The binder covers a largely hydrophobic surface of a Clostridium universal stress protein, formed by the C-terminal strand, the loop leading into it and parts of the neighboring helices and strands. All structures and binding changes described here are computational predictions, not observations.

Target sequence: MEKLKVLVPVDSSERSNYSLNLLENMFDKNQVEVTLINVKEVQVNNIFLIQQQIKKLKDKSEKIMKEAKQKIKNLGYEYEMYSCFGMPADKIVEKAEKDNFDMIVMAKSNKKGLEKIKGSVTTKVVKTSEVPVIVV

Starting minibinder, 65 residues: NIEKIAPNVSMELKRQDGNLVRYRITSDKGTIDVYLPIKKVPDDEKPEVPRKFKRFVIRVARMMA

Folding the sequences together gives this model.
């Protein structure tokens, strides 16, 4: 039986841990192959601050991806890691379509705190994706 | 209308405001929503779920069984 190709966005250590726990609970490692995607979004348009923001985004992305990699590797899934700069929803949908993913798995945003913007990313992905989107 | 996929797994076609079509899958492992990339037609028609997408949702539901 051919494995499903699954794209899993990760944007924080807490959200990546939740998404990977969901993945483990729902799908055996023989059923899916996973790509973890992190999109670095530049939020300042001030050219004097952009280099500082780029460095901070890269450092944050590396930490998130290192933690997510350790967890998915320990769970035994076939996996790849992918990161890029851009608008999160656009890049998630673009990756899923370009590389022929079977589904995108997204966790619901916790609207209290650091992840409040994630709700709008999930909504945009659901509305614009040509690939099924699982939301938990 | 709820479809039973396995003894402890069911799925139900859900509609939301706008163009969103989803299945809610309920199981002992939890509940998830599967949003389908289907353009919703105007109010005088119900959205048609292509057979390929329904088969995909059933496959996901069976994985949760």
């Amino acid at each position: 039986m051919e494995k499903l190709k699954v794209l899993v966005p990760v944007d924080s250590s807490e959200r990546s841990n939740y998404s990977l726990n969901l993945l483990e609970n729902m799908f055996d490692k023989n059923q899916v192959e996973v790509t973890l995607i992190n999109v670095k979004e530049v939020q300042v348009n001030n050219i004097f601050l952009i280099q500082q923001q780029i460095k901070k985004l890269k450092d944050k992305s590396e930490k998130i991806m290192k933690e997510a990699k350790q967890k998915i590797k320990n769970l035994g899934y076939e996996y790849e890691m992918y990161s890029c700069f851009g608008m999160p929803a656009d890049k998630i949908v673009e990756k899923a379509e370009k590389d022929n993913f079977d589904m995108i798995v997204m966790a619901k945003s916790n609207k209290k705190g650091l992840e409040k913007i994630k709700g709008s990313v999930t909504t945009k992905v659901v509305k614009t994706s040509e690939v099924p989107v699982i939301v938990v | 209308n709820i479809e039973k996929i396995a003894p402890n797994v069911s799925m139900e076609l859900k509609r939301q405001d706008g163009n969103l079509v989803r299945y809610r899958i309920t199981s002992d492992k939890g509940t998830i929503d599967v949003y389908l990339p289907i353009k919703k037609v105007p109010d005088d028609e119900k959205p048609e779920v292509p057979r390929k997408f329904k088969r995909f949702v059933i496959r996901v539901a069976r994985m949760m069984a």

Substitutions refer to the binder, and target residues are labeled as such. Initially, Asp33 and Tyr35 in the binder's fourth strand pair through backbone hydrogen bonds with target Val135 and Val133, while its helix lays Phe53, Phe56, Val60, Met63 and Met64 on the adjoining surface. Each mutant is built on and compared with the baseline, the best design so far.

The mutant p.Asp33Tyr with p.Phe56Trp is predicted to be strongly deleterious. Tyr33 keeps the backbone pairing, while Trp56 gains target Ile134 but leaves target Leu4 and Asp102. Val60 and Met64 also lose contacts, suggesting that the larger ring displaces the helix.

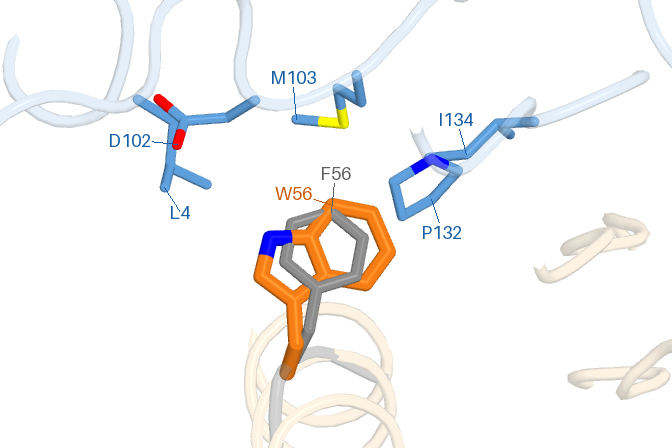
The p.Phe56Trp site (old side chain gray, new orange) with target Leu4, Asp102, Met103, Pro132 and Ile134 (blue). Here and below, any dashes link polar atoms that lie close in one sampled model; the text goes by what most predictions agree on, which may be fewer bonds.

Combining p.Lys29Ser with p.Tyr35Asn has a large negative predicted effect. Loop residue 29 loses its backbone hydrogen bond to target Asn25. Asn35 adds a hydrogen bond to the target Val133 backbone, apparently poor compensation for lost packing against target Val133 and Val135.

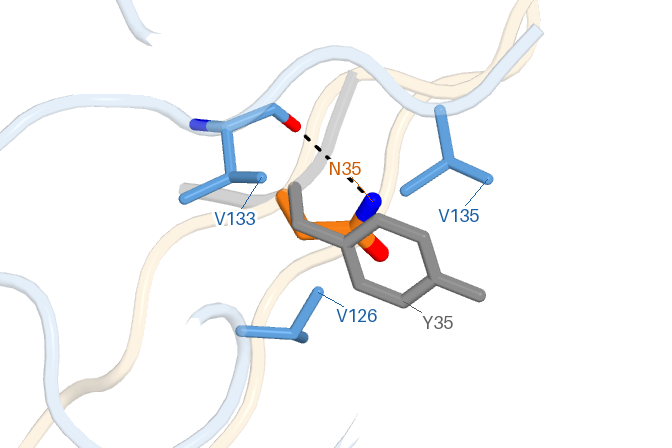
The p.Tyr35Asn site with target Val126, Val133 and Val135.

Together, p.Asp33Tyr and p.Val34Phe are computed to be highly unfavorable. Position 33 stays paired, and Phe34 reaches beyond target Ile134 to target Met103 and Pro132. However, Tyr35 and Pro37 lose packing, as though the added bulk unseats the strand.

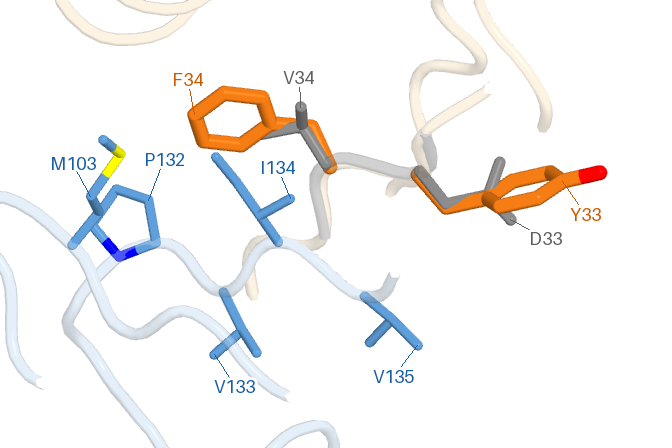
The substitutions p.Val34Phe and p.Asp33Tyr beside target Met103, Pro132, Ile134 and Val135.

The pair p.Leu20Tyr and p.Val60Ile is predicted to be neutral and is not retained. Ile60 adds contact with target Met103, whereas Tyr20, in the third strand, keeps target Val126 but releases target Lys127. Gains and losses may cancel.

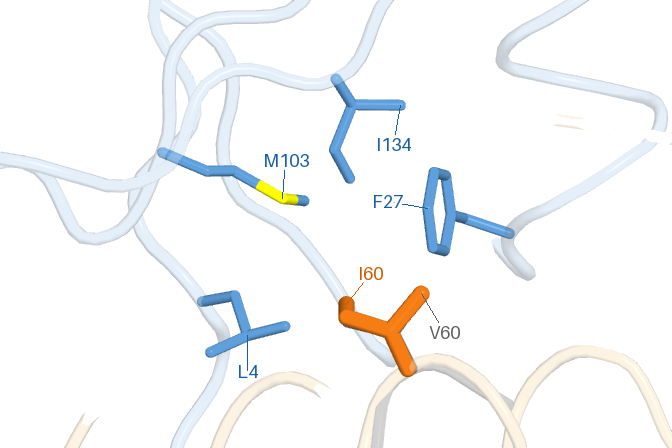
The p.Val60Ile site with target Phe27, Met103 and Ile134.

A mutant carrying p.Gly30Ile and p.Pro37Ser outperforms the baseline in silico, and both substitutions are carried forward. At the start of the fourth strand, Ile30 rests against target Leu22 and Asn25, where glycine made no stable contact. At the other end, Ser37 trades proline's packing for hydrogen bonds to the backbone of target Lys127 and Ser129; unlike proline, serine offers a hydroxyl and an amide hydrogen. Either substitution could account for the gain.

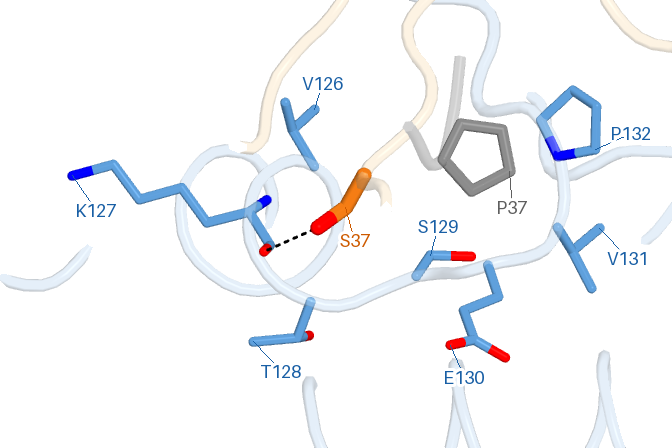
The p.Pro37Ser site along target residues Val126 to Pro132.

Against this new baseline, p.Ile30Tyr with p.Tyr35Trp is predicted to be deleterious. Tyr30 hydrogen-bonds to target Asn25 but gives up target Leu22, and Trp35 finds no new partners. The lost hydrophobic contact is one plausible cost.

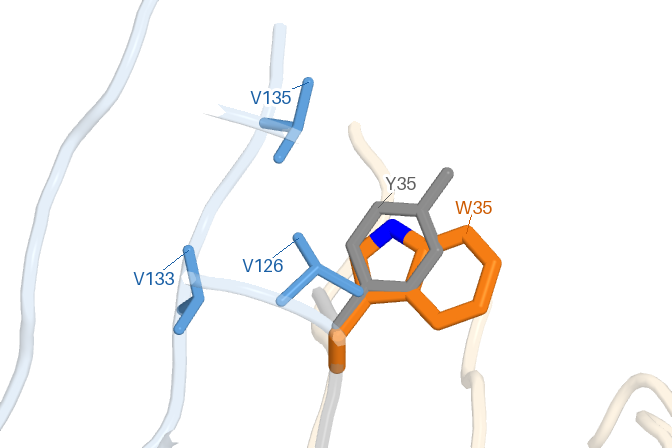
The substitution p.Tyr35Trp beside target Val126, Val133 and Val135.

For p.Ile32Met with p.Phe53Leu, the predicted effect is strongly negative. Strand residue 32 keeps target Met26 and Ile134 but loses target Val136, and Leu53 no longer holds target Pro132. Ile30 also loses packing. Both replacements are hydrophobic, so shape probably matters as well.

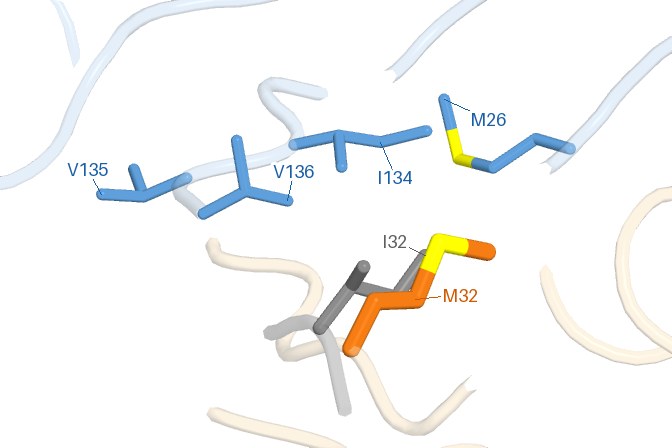
The p.Ile32Met site with target Met26, Ile134 and Val136.

Introducing p.Phe56His and p.Met64Phe is predicted to be severely damaging. The smaller, more polar His56 retains target Pro132 but not target Asp102 or Met103. Phe64 still meets target Met26, but Ile32 no longer does, possibly because the new ring crowds that region.

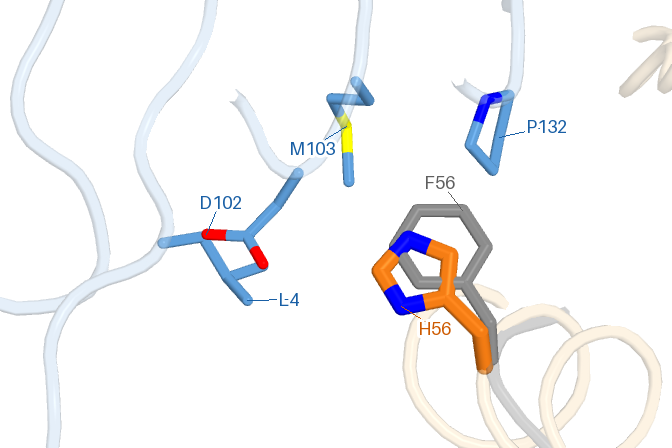
The substitution p.Phe56His near target Asp102, Met103 and Pro132.

The substitutions p.Leu20Ala and p.Ile30Val are predicted to be tolerated, leaving the baseline unchanged. Ala20 only grazes target Val126, and Val30 keeps target Asn25 without target Leu22. Losing the latter contact is therefore unlikely to explain the Tyr30 mutant by itself.

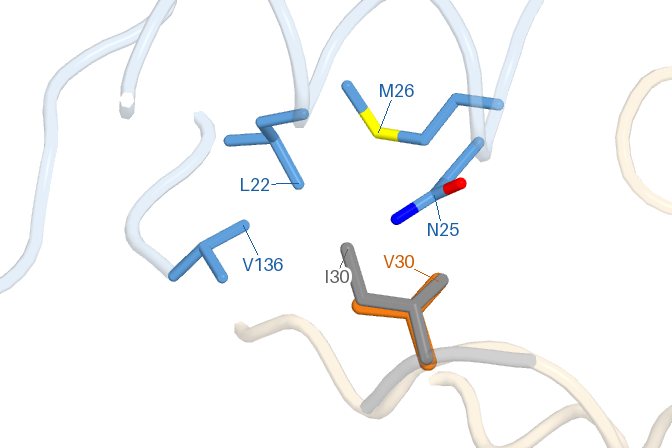
The p.Ile30Val site with target Leu22, Asn25 and Val136.

The combination of p.Glu12Arg and p.Pro50Val is predicted to be beneficial and becomes the baseline. Neither position, in the second strand and the helix respectively, steadily contacts the target before or after. Elsewhere, Leu36 gains target Val131 and Ser37 settles against target Ser129, while Lys39 leaves target Glu130. An indirect effect through the binder's fold is possible, but the contacts do not establish a cause.

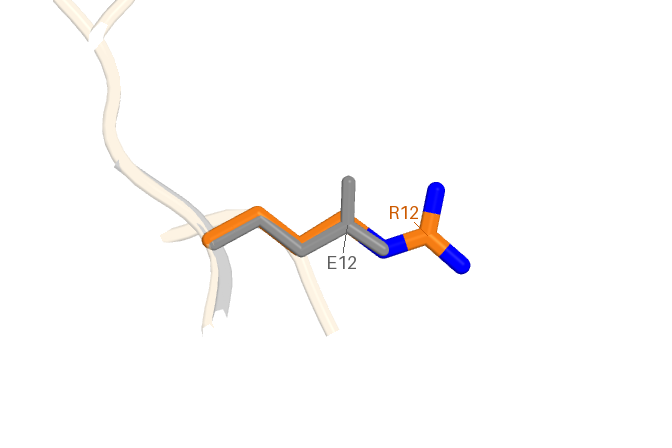
The p.Glu12Arg site, with no target residue near enough to draw.

With p.Ile30Ala and p.Phe56Tyr, the design underperforms in silico. Alanine appears too short to reach target Leu22, Asn25 and Val136 as isoleucine did. Tyr56 preserves the ring's packing and adds a hydrogen bond to the target Asp102 backbone, which does not rescue the pair.

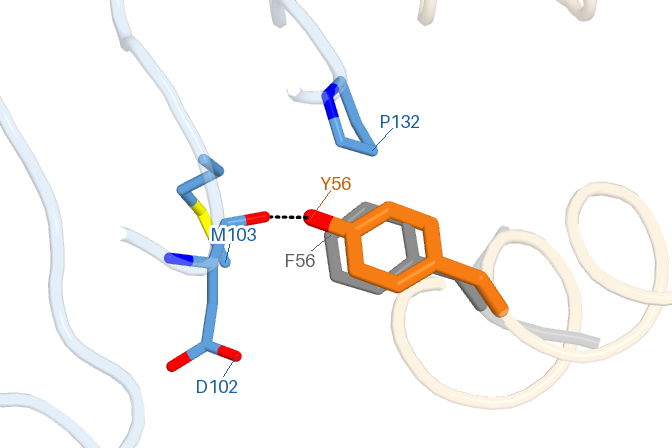
The substitution p.Phe56Tyr beside target Asp102, Met103 and Pro132.

Pairing p.Asp33Asn with p.Leu36Phe is computed to be unfavorable. Asn33 maintains the strand pairing, but Phe36 loses target Val131, and neighboring Ser37 separates from target Thr128 and Ser129. The bulkier ring may disturb the fit against the target loop.

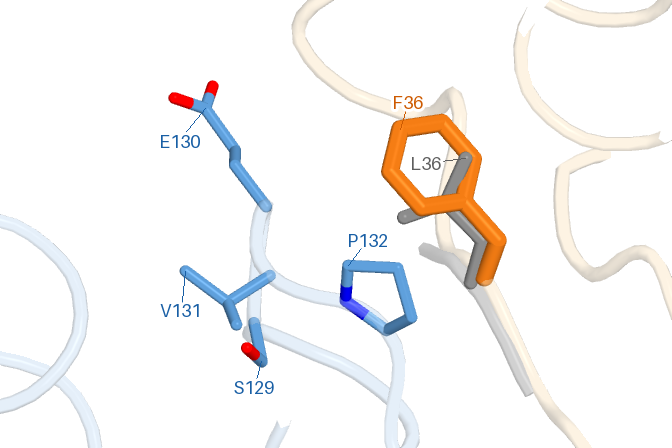
The p.Leu36Phe site along target residues Ser129 to Pro132.

The predicted effect of p.Lys29Arg with p.Tyr35Phe is neutral, and neither is kept. Residue 29 remains peripheral. Phe35 reproduces tyrosine's contacts with target Val126 and Val135 and its backbone pairing, implying that the hydroxyl is dispensable.

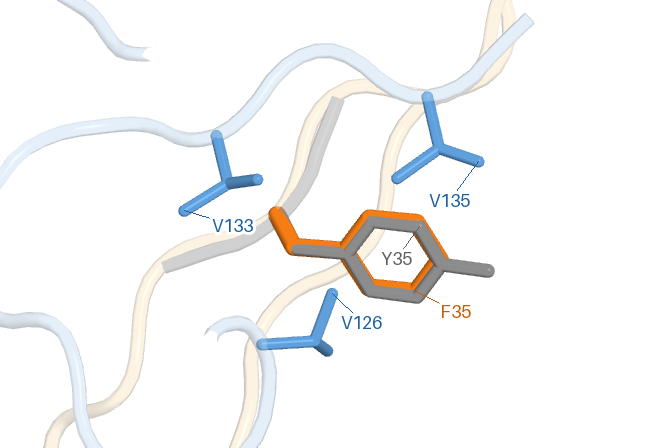
The substitution p.Tyr35Phe near target Val126, Val133 and Val135.

The mutant p.Arg59Leu with p.Met64Asp underperforms greatly in silico. These helix positions lose target Leu4 and Met26, respectively, and Ile30 and Ile32 also shed contacts. A carboxylate is probably ill suited to the nonpolar surface that Met64 covered.

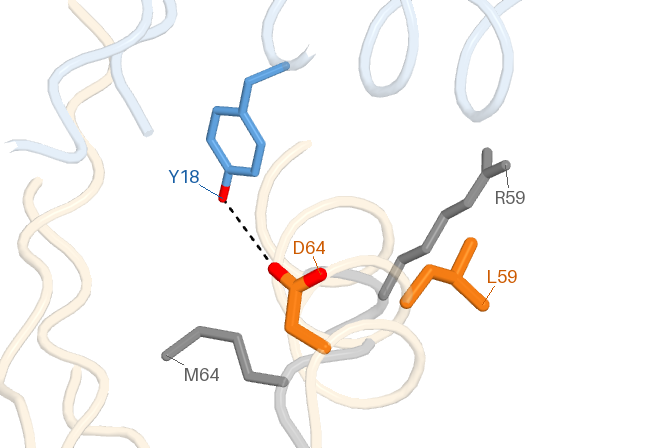
The substitutions p.Arg59Leu and p.Met64Asp with target Tyr18, the old binder superposed on the new pose.

Jointly, p.Ile32Trp and p.Tyr35Trp are predicted to be highly deleterious. The binder cannot be placed reliably, so its new contacts are unknown. Tryptophan may be too large for the space Ile32 occupied among target Met26, Ile134 and Val136.

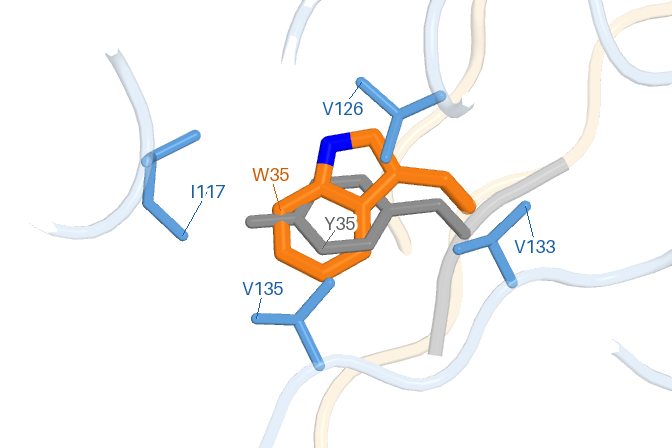
The p.Tyr35Trp site with target Ile117, Val126, Val133 and Val135.

For p.Lys40Gln with p.Phe53Arg, the predicted effect is negative. Loop residue 40 merely brushes target Glu130 in either form. Arg53 abandons target Pro132 and makes only marginal contact with target Glu130, so the opposite charges seem not to replace ring packing.

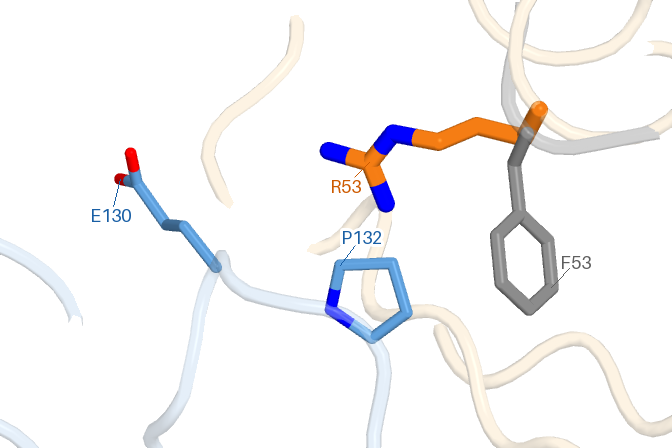
The substitution p.Phe53Arg beside target Glu130 and Pro132.

The pair p.Tyr35Asp and p.Ser37Lys is computed to be very unfavorable. Asp35 remains paired but loses target Val135, and Lys37 forfeits serine's hydrogen bonds to target Lys127 and Ser129. A charge beside the target's valines and a loosened strand end may both contribute.

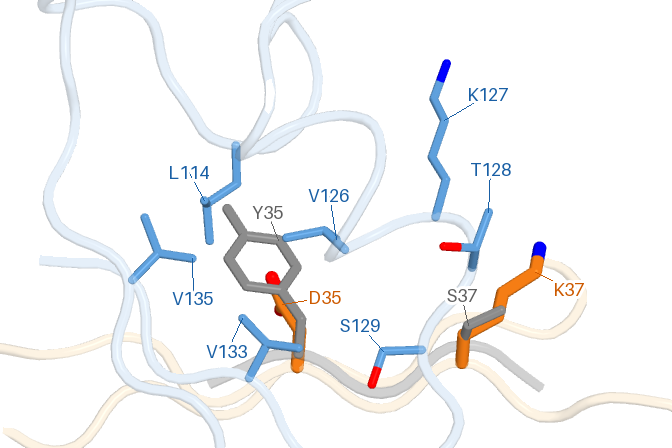
The substitutions p.Tyr35Asp and p.Ser37Lys with target Val126, Lys127, Ser129 and Val135.

Combining p.Tyr35Asp with p.Leu36Arg is predicted to be severely damaging. No dependable pose emerges from which to read contacts. Both charges replace side chains that covered nonpolar residues, including target Val135 and Pro132, which plausibly disfavors burial of the strand.

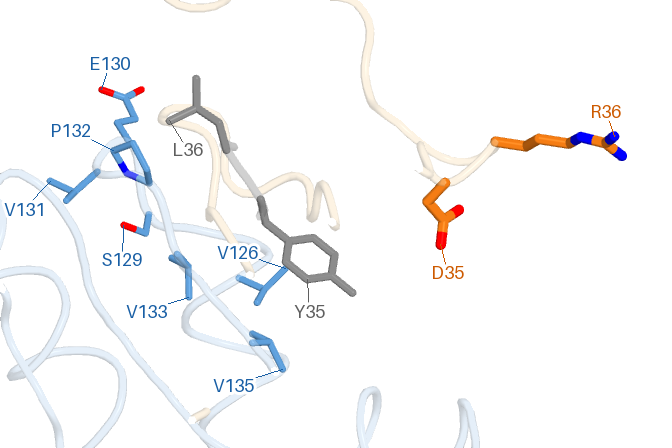
The substitutions p.Leu36Arg and p.Tyr35Asp with target Val126, Glu130, Pro132 and Val135, the mutant superposed on the baseline pose.

The best design overall carries p.Glu12Arg, p.Gly30Ile, p.Pro37Ser and p.Pro50Val. It greatly outperforms the starting binder in silico, and its interface is predicted with confidence.

Final sequence: NIEKIAPNVSMRLKRQDGNLVRYRITSDKITIDVYLSIKKVPDDEKPEVVRKFKRFVIRVARMMA

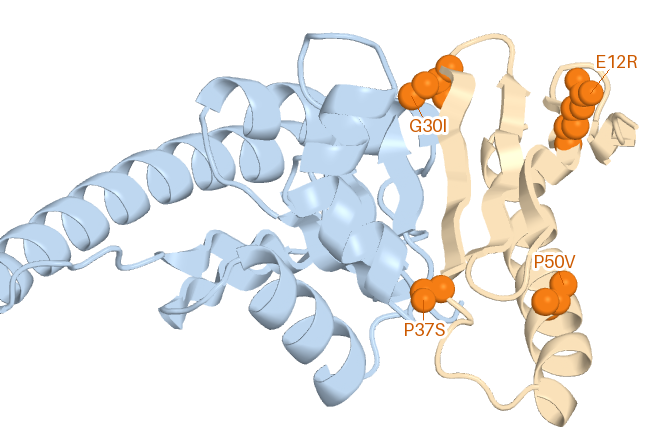
The final complex, with the target pale blue, the binder pale orange and side chains differing from the start as orange spheres.

For this target, the predictions favor a binder strand that pairs with target Val133 and Val135 and carries closely fitting hydrophobic side chains: isoleucine or valine at 30, isoleucine at 32, valine at 34, tyrosine or phenylalanine at 35 and leucine at 36. A small hydrogen-bonding serine suits position 37. On the binder helix, they favor phenylalanines at 53 and 56 over target Pro132, with Arg59, Val60, Met63 and Met64 covering target Leu4, Met26 and Phe27. Arg12 and Val50 are favored as a pair, away from direct contact.

Because substitutions come in pairs, these individual preferences remain inferences. The predictions argue against enlarging binder positions 32, 34, 36 and 56, removing the ring at 53, and placing charged or small polar groups at 35, 36, 56 or 64, where nonpolar surfaces meet.